# Shaping a helical minibinder against FliW

This site on the bacterial flagellar assembly factor FliW poses a problem of mixed chemistry: aromatic and aliphatic side chains lie among charged residues and loops with exposed backbone. A binder has to cover the greasy parts without stranding polar groups away from water or a partner.

Target sequence: MLLETRQFGPMEITDDDIIRFPKGILGFEELEQYVIVDHTDSRPFRWLQCVDMPDLAFVVVNPIVFFPDYRVEVHAKEVADIGVDDPHDVEILVIVTIPSQIEQMAINLQGPLLINAVNRTAKQLVLTSSEYTVQHSITEQLSHIQKLKERHPAAIVELTR

Starting binder, with 63 residues and three helices: SKLTKKFINILKKLQKKVRSKGLTREERRELFEEFKEKLKKELGDEVNEIMEALASAVLLVDL

Modelled complex:
């Protein structure tokens, strides 16, 4: 099928490309279907493109690029609705905000996106930890980042009972 | 830091160019390549892959 996007123009996708958020993303709860668009020049940043809204895409990144110790601790019950059996099958992405005032770029570590790589069902989780916030500055991290490694380990998901 | 401030200033100039001109996708790609050359001239070996990736993201978001 043809996917319309503001940033990338028309793109060919299949049903296997679609990631489903049954409860949507905060502020966009009625929009359930997304595709990850990977643009070589912007790696490690990727775009979570809404299928039904060409103008809506979230900039997403693996949080360990900026925060190597990032981990998600979650009761198995909280991810059962996306069919998680093995936490190694979960991909974690976080939303990056790029506002008009560029120095205010931020990363939302409190609201990660958890994607079940097996069934392509996903949810946004809200972490209750006081250590993470919705507005972590990226610009303060830029001067400390070493050469981007070709491979990054997945962020750690720890299930509790 | 001095490096971060230099990068942000250059990135603001890119953002202003993109917003003022109504560029095609091809013109934005050409502007991005020009911007990468400017980064190398002003920042030298201190330019990293994250800086270039972020510039690409900024250019695409402002469409």
């Amino acid at each position: 099928m043809l996917l319309e996007t503001r940033q990338f123009g028309p793109m060919e996708i299949t049903d296997d490309d679609i990631i489903r958020f049954p409860k949507g993303i905060l502020g966009f709860e009625e929009l359930e279907q997304y595709v990850i668009v990977d643009h070589t020049d912007s790696r490690p940043f990727r775009w979570l493109q809404c299928v039904d809204m060409p103008d809506l895409a979230f900039v997403v990144v693996n949080p360990i690029v900026f925060f190597p110790d990032y981990r998600v601790e979650v009761h198995a019950k909280e991810v059962a609705d996306i069919g998680v059996d093995d936490p190694h099958d979960v991909e974690i992405l976080v939303i990056v905000t790029i506002p008009s005032q560029i120095e205010q770029m931020a990363i939302n570590l409190q609201g990660p996106l958890l994607i079940n790589a097996v069934n392509r069902t996903a949810k946004q989780l809200v972490l209750t930890s006081s250590e993470y916030t919705v507005q972590h500055s990226i610009t303060e991290q830029l001067s400390h980042i070493q050469k981007l490694k070709e491979r990054h380990p997945a962020a750690i998901v720890e299930l509790t009972r | 830091s001095k490096l971060t401030k230099k990068f942000i200033n250059i990135l603001k100039k890119l953002q202003k160019k993109v917003r003022s001109k109504g560029l095609t996708r091809e013109e934005r790609r050409e502007l991005f390549e020009e911007f990468k050359e400017k980064l190398k001239k002003e920042l030298g070996d201190e330019v990293n892959e994250i800086m270039e990736a972020l510039a690409s993201a900024v250019l695409l978001v402002d469409l």

Nothing here is measured in a lab: every structure and every outcome comes from computation. Each design is made from, and compared with, the best so far, called the reference. Its swaps carry forward only if it becomes the new reference.

## 1. T4->I, R19->K, L63->I

Predicted binding is essentially unchanged by T4->I, R19->K and L63->I. Isoleucine at position 4 still meets FliW's T139 and adds L142, while lysine preserves the hydrogen bond to target S100. Binder residue 63 bonds to target R6 through its backbone, which either side chain allows.

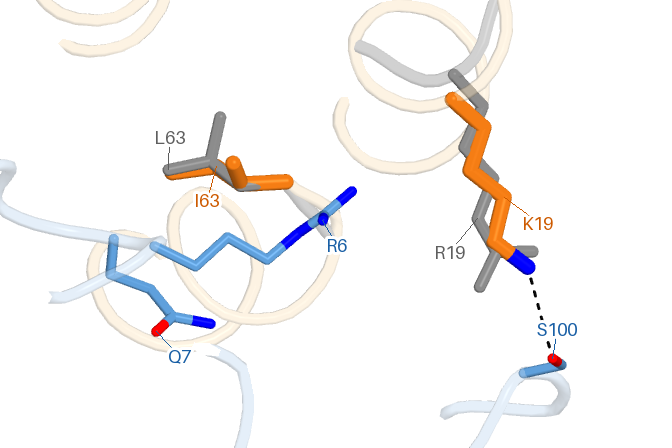
L63->I and R19->K, with old side chains gray, new ones orange and target R6, Q7 and S100 blue. Here and below, any dashes link polar atoms that lie close in one sampled model; the text follows the consensus of the predictions, so the two can differ.

## 2. L11->Y, I50->L, L60->Y

With L11->Y, I50->L and L60->Y, predicted affinity decreases sharply. The original residues cover largely hydrophobic target surface: L11 at I102, I50 around P44 and F66, and L60 around F8 and W47. Bulkier, more polar tyrosines may fit poorly, but the binder cannot be placed reliably, and no swap can be singled out.

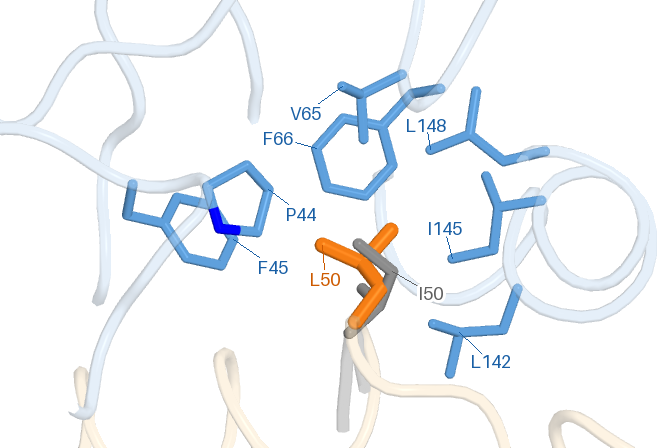
I50->L among target P44, F45, F66 and I145.

## 3. L11->F

On its own, L11->F is predicted to be damaging. The ring still touches target I102, but further along helix 1, Q15 and R19 lose their hydrogen bonds to target S100. The added bulk may nudge that stretch away from the loop.

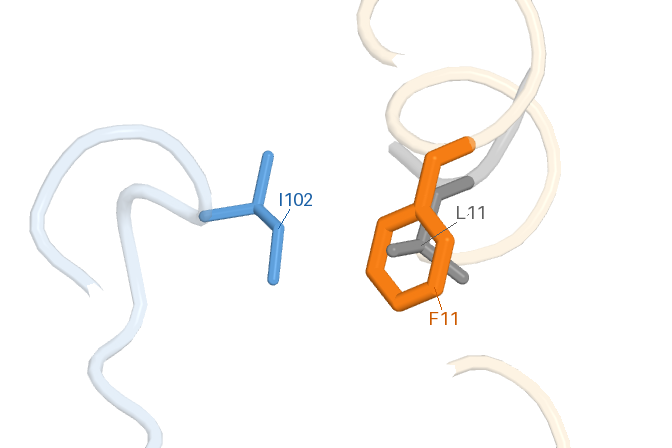
L11->F beside target I102.

## 4. L11->W

The calculation strongly disfavors L11->W. Leucine rests against target I102, whereas tryptophan yields no trustworthy arrangement of the complex. Together with the phenylalanine result, this suggests too little room for an aromatic ring.

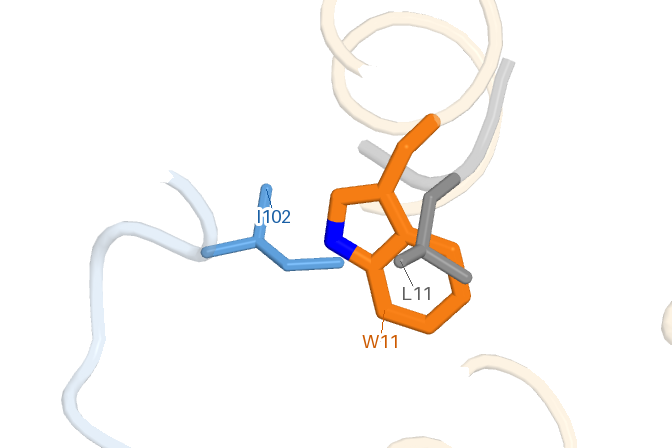
L11->W next to target I102.

## 5. R25->K

R25->K is predicted to be tolerated. Arginine in helix 2 hydrogen-bonds to the backbone of target R6, while lysine keeps the positive charge but finds no lasting partner. That bond seems dispensable here, although new helix 1 contacts with target E103, T139 and S143 may compensate.

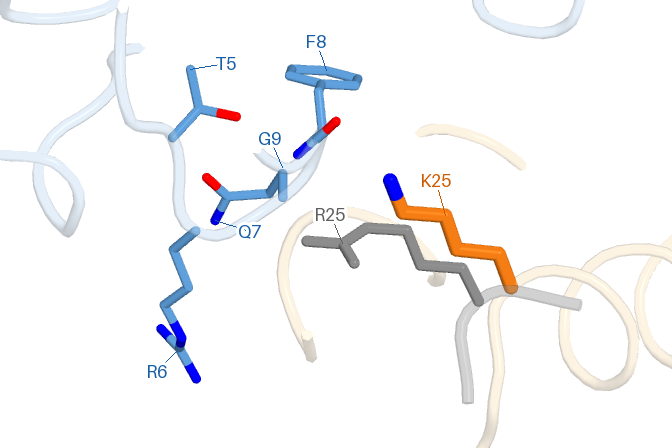
R25->K near the target stretch from T5 to G9.

## 6. R19->L, F32->R, E49->I

The modelled interface deteriorates with R19->L, F32->R and E49->I. The new R32 forms a salt bridge with target D41, but L19 cannot hydrogen-bond to target S100, and I49 has no stable contact. Binder Q15 and L63 also lose hydrogen bonds. These losses may outweigh the new ion pair.

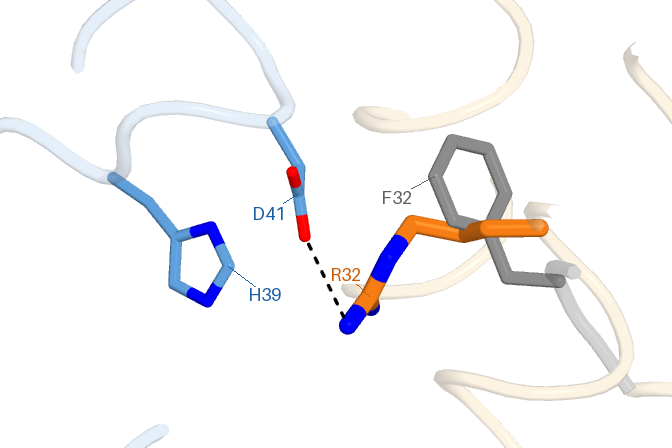
F32->R with target H39 and D41.

## 7. Q15->V, R25->N, L60->W

Combining Q15->V, R25->N and L60->W reduces predicted binding. Valine gives up the hydrogen bond to FliW's S100 backbone, and the short asparagine loses the one to its R6 backbone. Tryptophan retains target F8 and W47 but leaves H39. The missing polar contacts are a plausible cause, though the swaps are not separated.

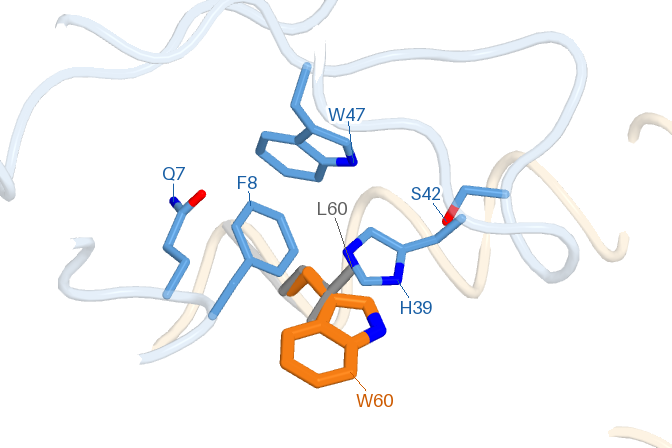
L60->W among target F8, H39 and W47.

## 8. S56->F

Predicted affinity increases with S56->F, and this design becomes the reference. Serine in helix 3 lies against target D41 and S42; phenylalanine keeps those and takes over target H39 from binder L60. The broad ring probably covers this surface more fully. Binder R25 also settles against target Q7 and F8.

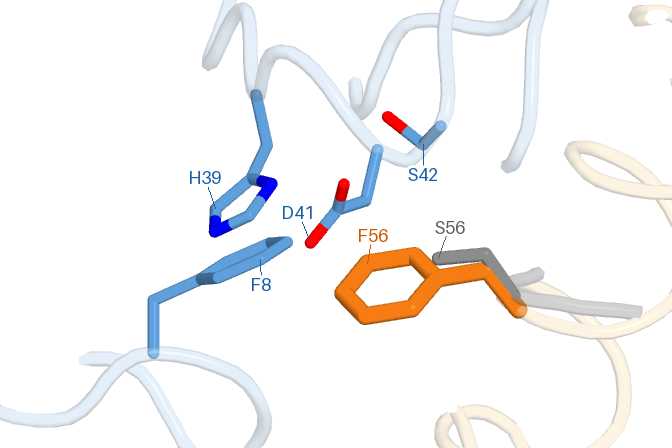
S56->F with target F8, H39, D41 and S42.

## 9. F56->S, A57->V, L63->Q

F56->S, A57->V and L63->Q together leave predicted binding about the same. Serine trades target H39 for a hydrogen bond to S42, and residue 63 loses its backbone bond to target R6. Where alanine only grazes FliW, valine engages its hydrophobic F45, W47, V59 and I98, perhaps making up for the lost ring. The reference keeps F56.

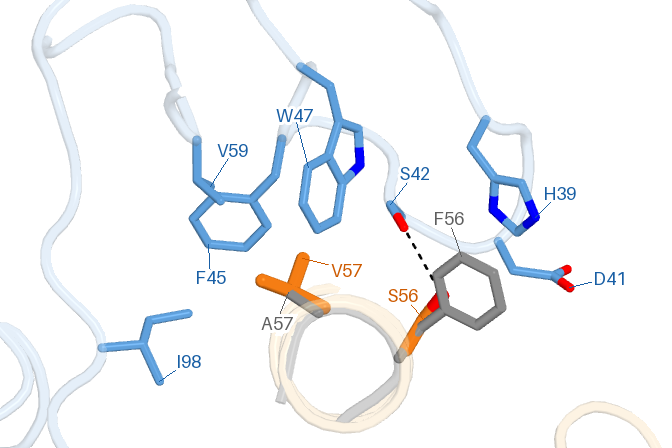
F56->S and A57->V facing target H39, S42, F45, W47 and I98.

## 10. A53->L

A53->L is predicted to be severely damaging. Alanine sits against target S42 and F45, whereas leucine meets P44, F45, V65 and F66 in a shifted pose. Binder R25 loses its hydrogen bonds to the target's R6 and Q7 backbone. The larger side chain probably keeps helix 3 from seating as before.

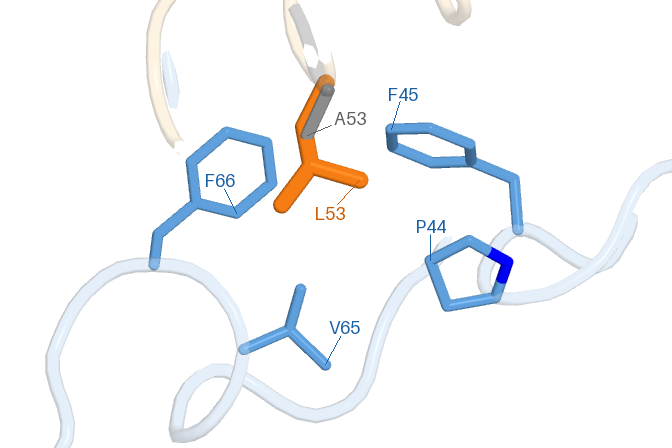
A53->L near target P44, F45, V65 and F66, with the old binder laid onto the new pose.

## 11. R25->M

Predicted binding is greatly reduced by R25->M. In this reference, arginine hydrogen-bonds to the backbone of target R6 and Q7 and leans on Q7 and F8. Methionine, uncharged and without a side-chain donor, merely brushes Q7. The earlier tolerance of lysine may reflect its charge, or the smaller role of R25 in the starting binder.

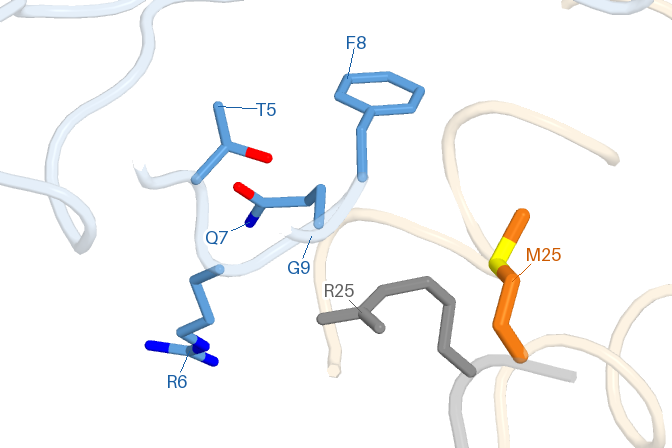
R25->M alongside target R6, Q7 and F8.

## 12. I50->S

With I50->S, the modelled interface deteriorates badly. Isoleucine nestles among target P44, F66 and I145, and serine reaches only I145. A small polar group probably leaves this hydrophobic patch poorly covered.

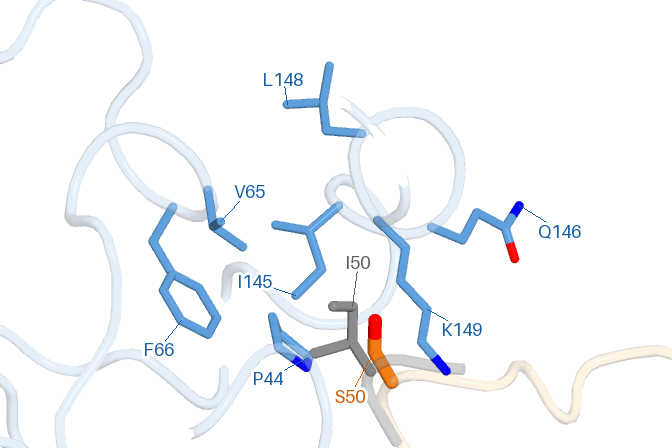
I50->S amid target P44, V65, F66 and I145.

## 13. R25->V

Predicted affinity decreases with R25->V. Valine keeps none of arginine's hold on target R6, Q7 and F8, and binder L60 loses its backbone bond to target Q7. This again suggests a preference for a long, positive side chain. The contacts do not explain why valine costs less than methionine.

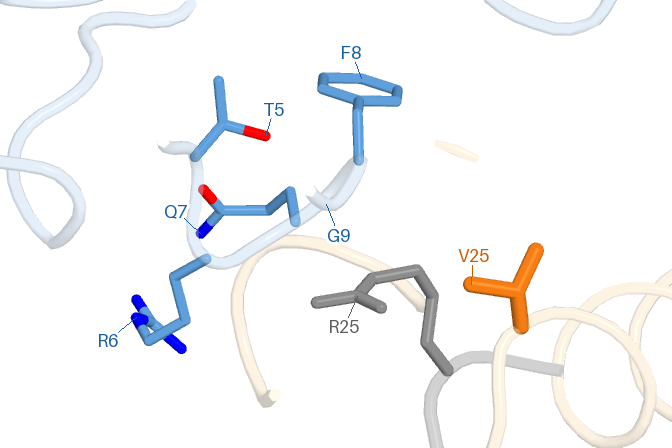
R25->V by target residues T5 through G9.

## 14. R29->K, A53->G, D62->F

The combination of R29->K, A53->G and D62->F is predicted to be advantageous and becomes the reference. Aspartate 62 has no steady partner, but phenylalanine spreads over target I98, P99, S100 and I102. Glycine only skims the target around S42 and F45, and lysine drops arginine's faint contacts. Binder R28 replaces R25 in bonding to the target Q7 backbone. The new aromatic packing is an appealing explanation, but no design isolates it.

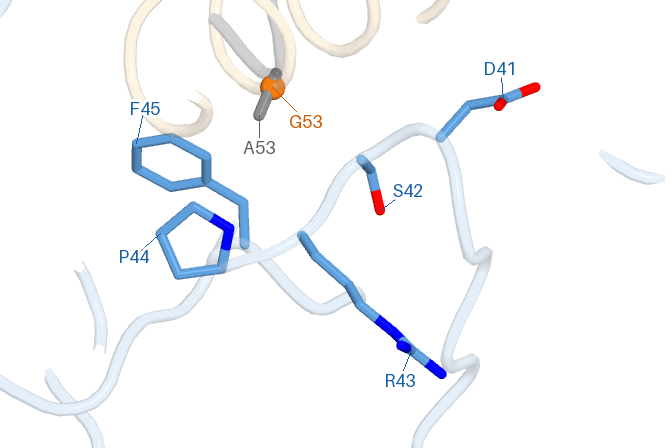
A53->G opposite target residues D41 through F45.

## 15. I50->V, F56->S, A57->I

Together, I50->V, F56->S and A57->I are predicted to be tolerated, leaving the reference in place. Valine keeps most of the contacts at position 50, and serine again exchanges target H39 for a bond to S42. Position 57 expands from target W47 to F45, V59 and I98. As in design 9, filling this space may offset the loss of F56.

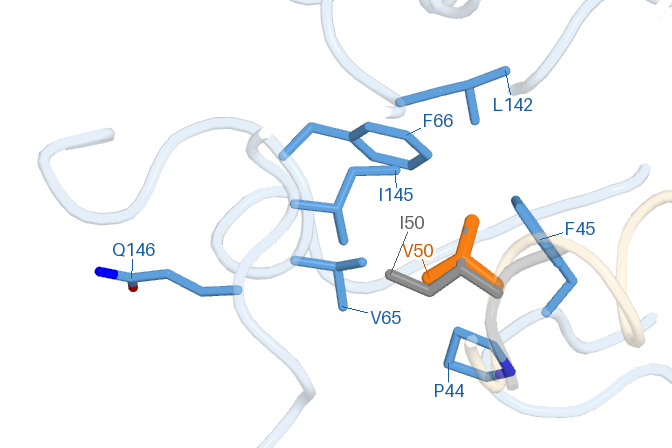
I50->V among target P44, F45, V65, F66 and I145.

## 16. L54->Y

L54->Y is disfavored by the calculation. Tyrosine keeps leucine's contacts with target F45 and M105 and adds I98 and L142, yet binder I8 and Q15 come off target I102. The ring may crowd helix 1, or its hydroxyl may be costly to bury.

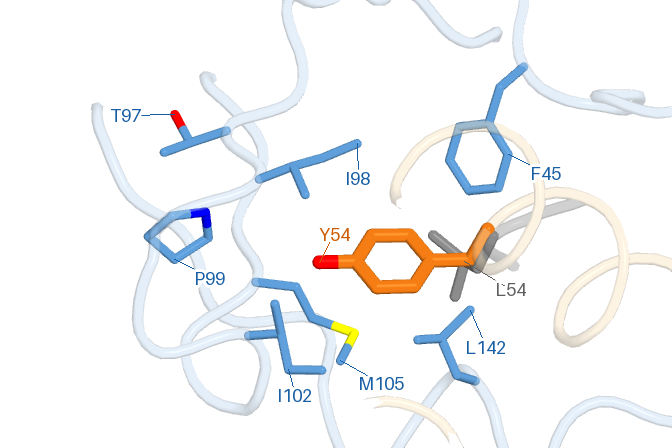
L54->Y with target F45, I98, M105 and L142.

## What FliW wants from a binder

The best overall is design 14, which carries R29->K, A53->G, S56->F and D62->F. Its predicted binding is greatly improved over the start.

Final sequence: SKLTKKFINILKKLQKKVRSKGLTREERKELFEEFKEKLKKELGDEVNEIMEGLAFAVLLVFL

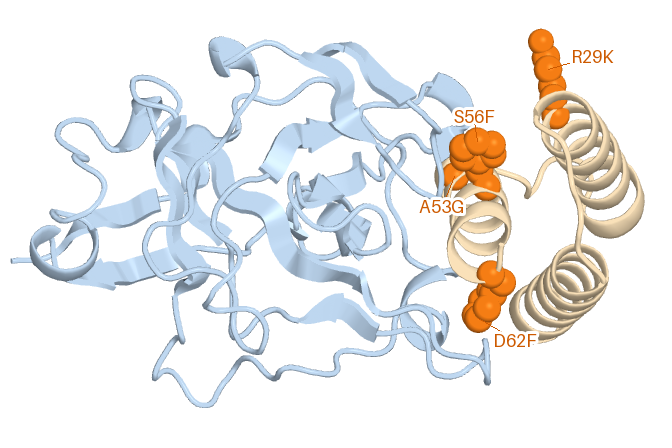
The final complex, with FliW pale blue, the binder pale orange and side chains that differ from the start as orange spheres.

The predictions favor a largely hydrophobic helix 3 at the heart of the interface. They prefer a branched aliphatic residue at binder position 50 for target P44, F66 and I145, leucine at 54 for target F45 and M105, and alanine or glycine at 53. Phenylalanine at 56 is favored against target H39, D41 and S42, though serine there with valine or isoleucine at 57 appears to be an alternative. Binder L60 and V61 cover target W47, and F62, favored only in combination, covers the target loop from I98 to I102.

On the flanks, the predictions favor leucine at binder position 11 against target I102, and a long, positive residue at 25 near the target backbone from R6 to F8. Helix 1 hydrogen bonds to target S100 also appear worth keeping.

The calculation disfavors aromatic rings at binder position 11, leucine at 53, tyrosine at 54, serine at 50 and hydrophobic residues at 25. Extra contact at one position can come with lower predicted affinity, so each swap needs judging across the whole interface.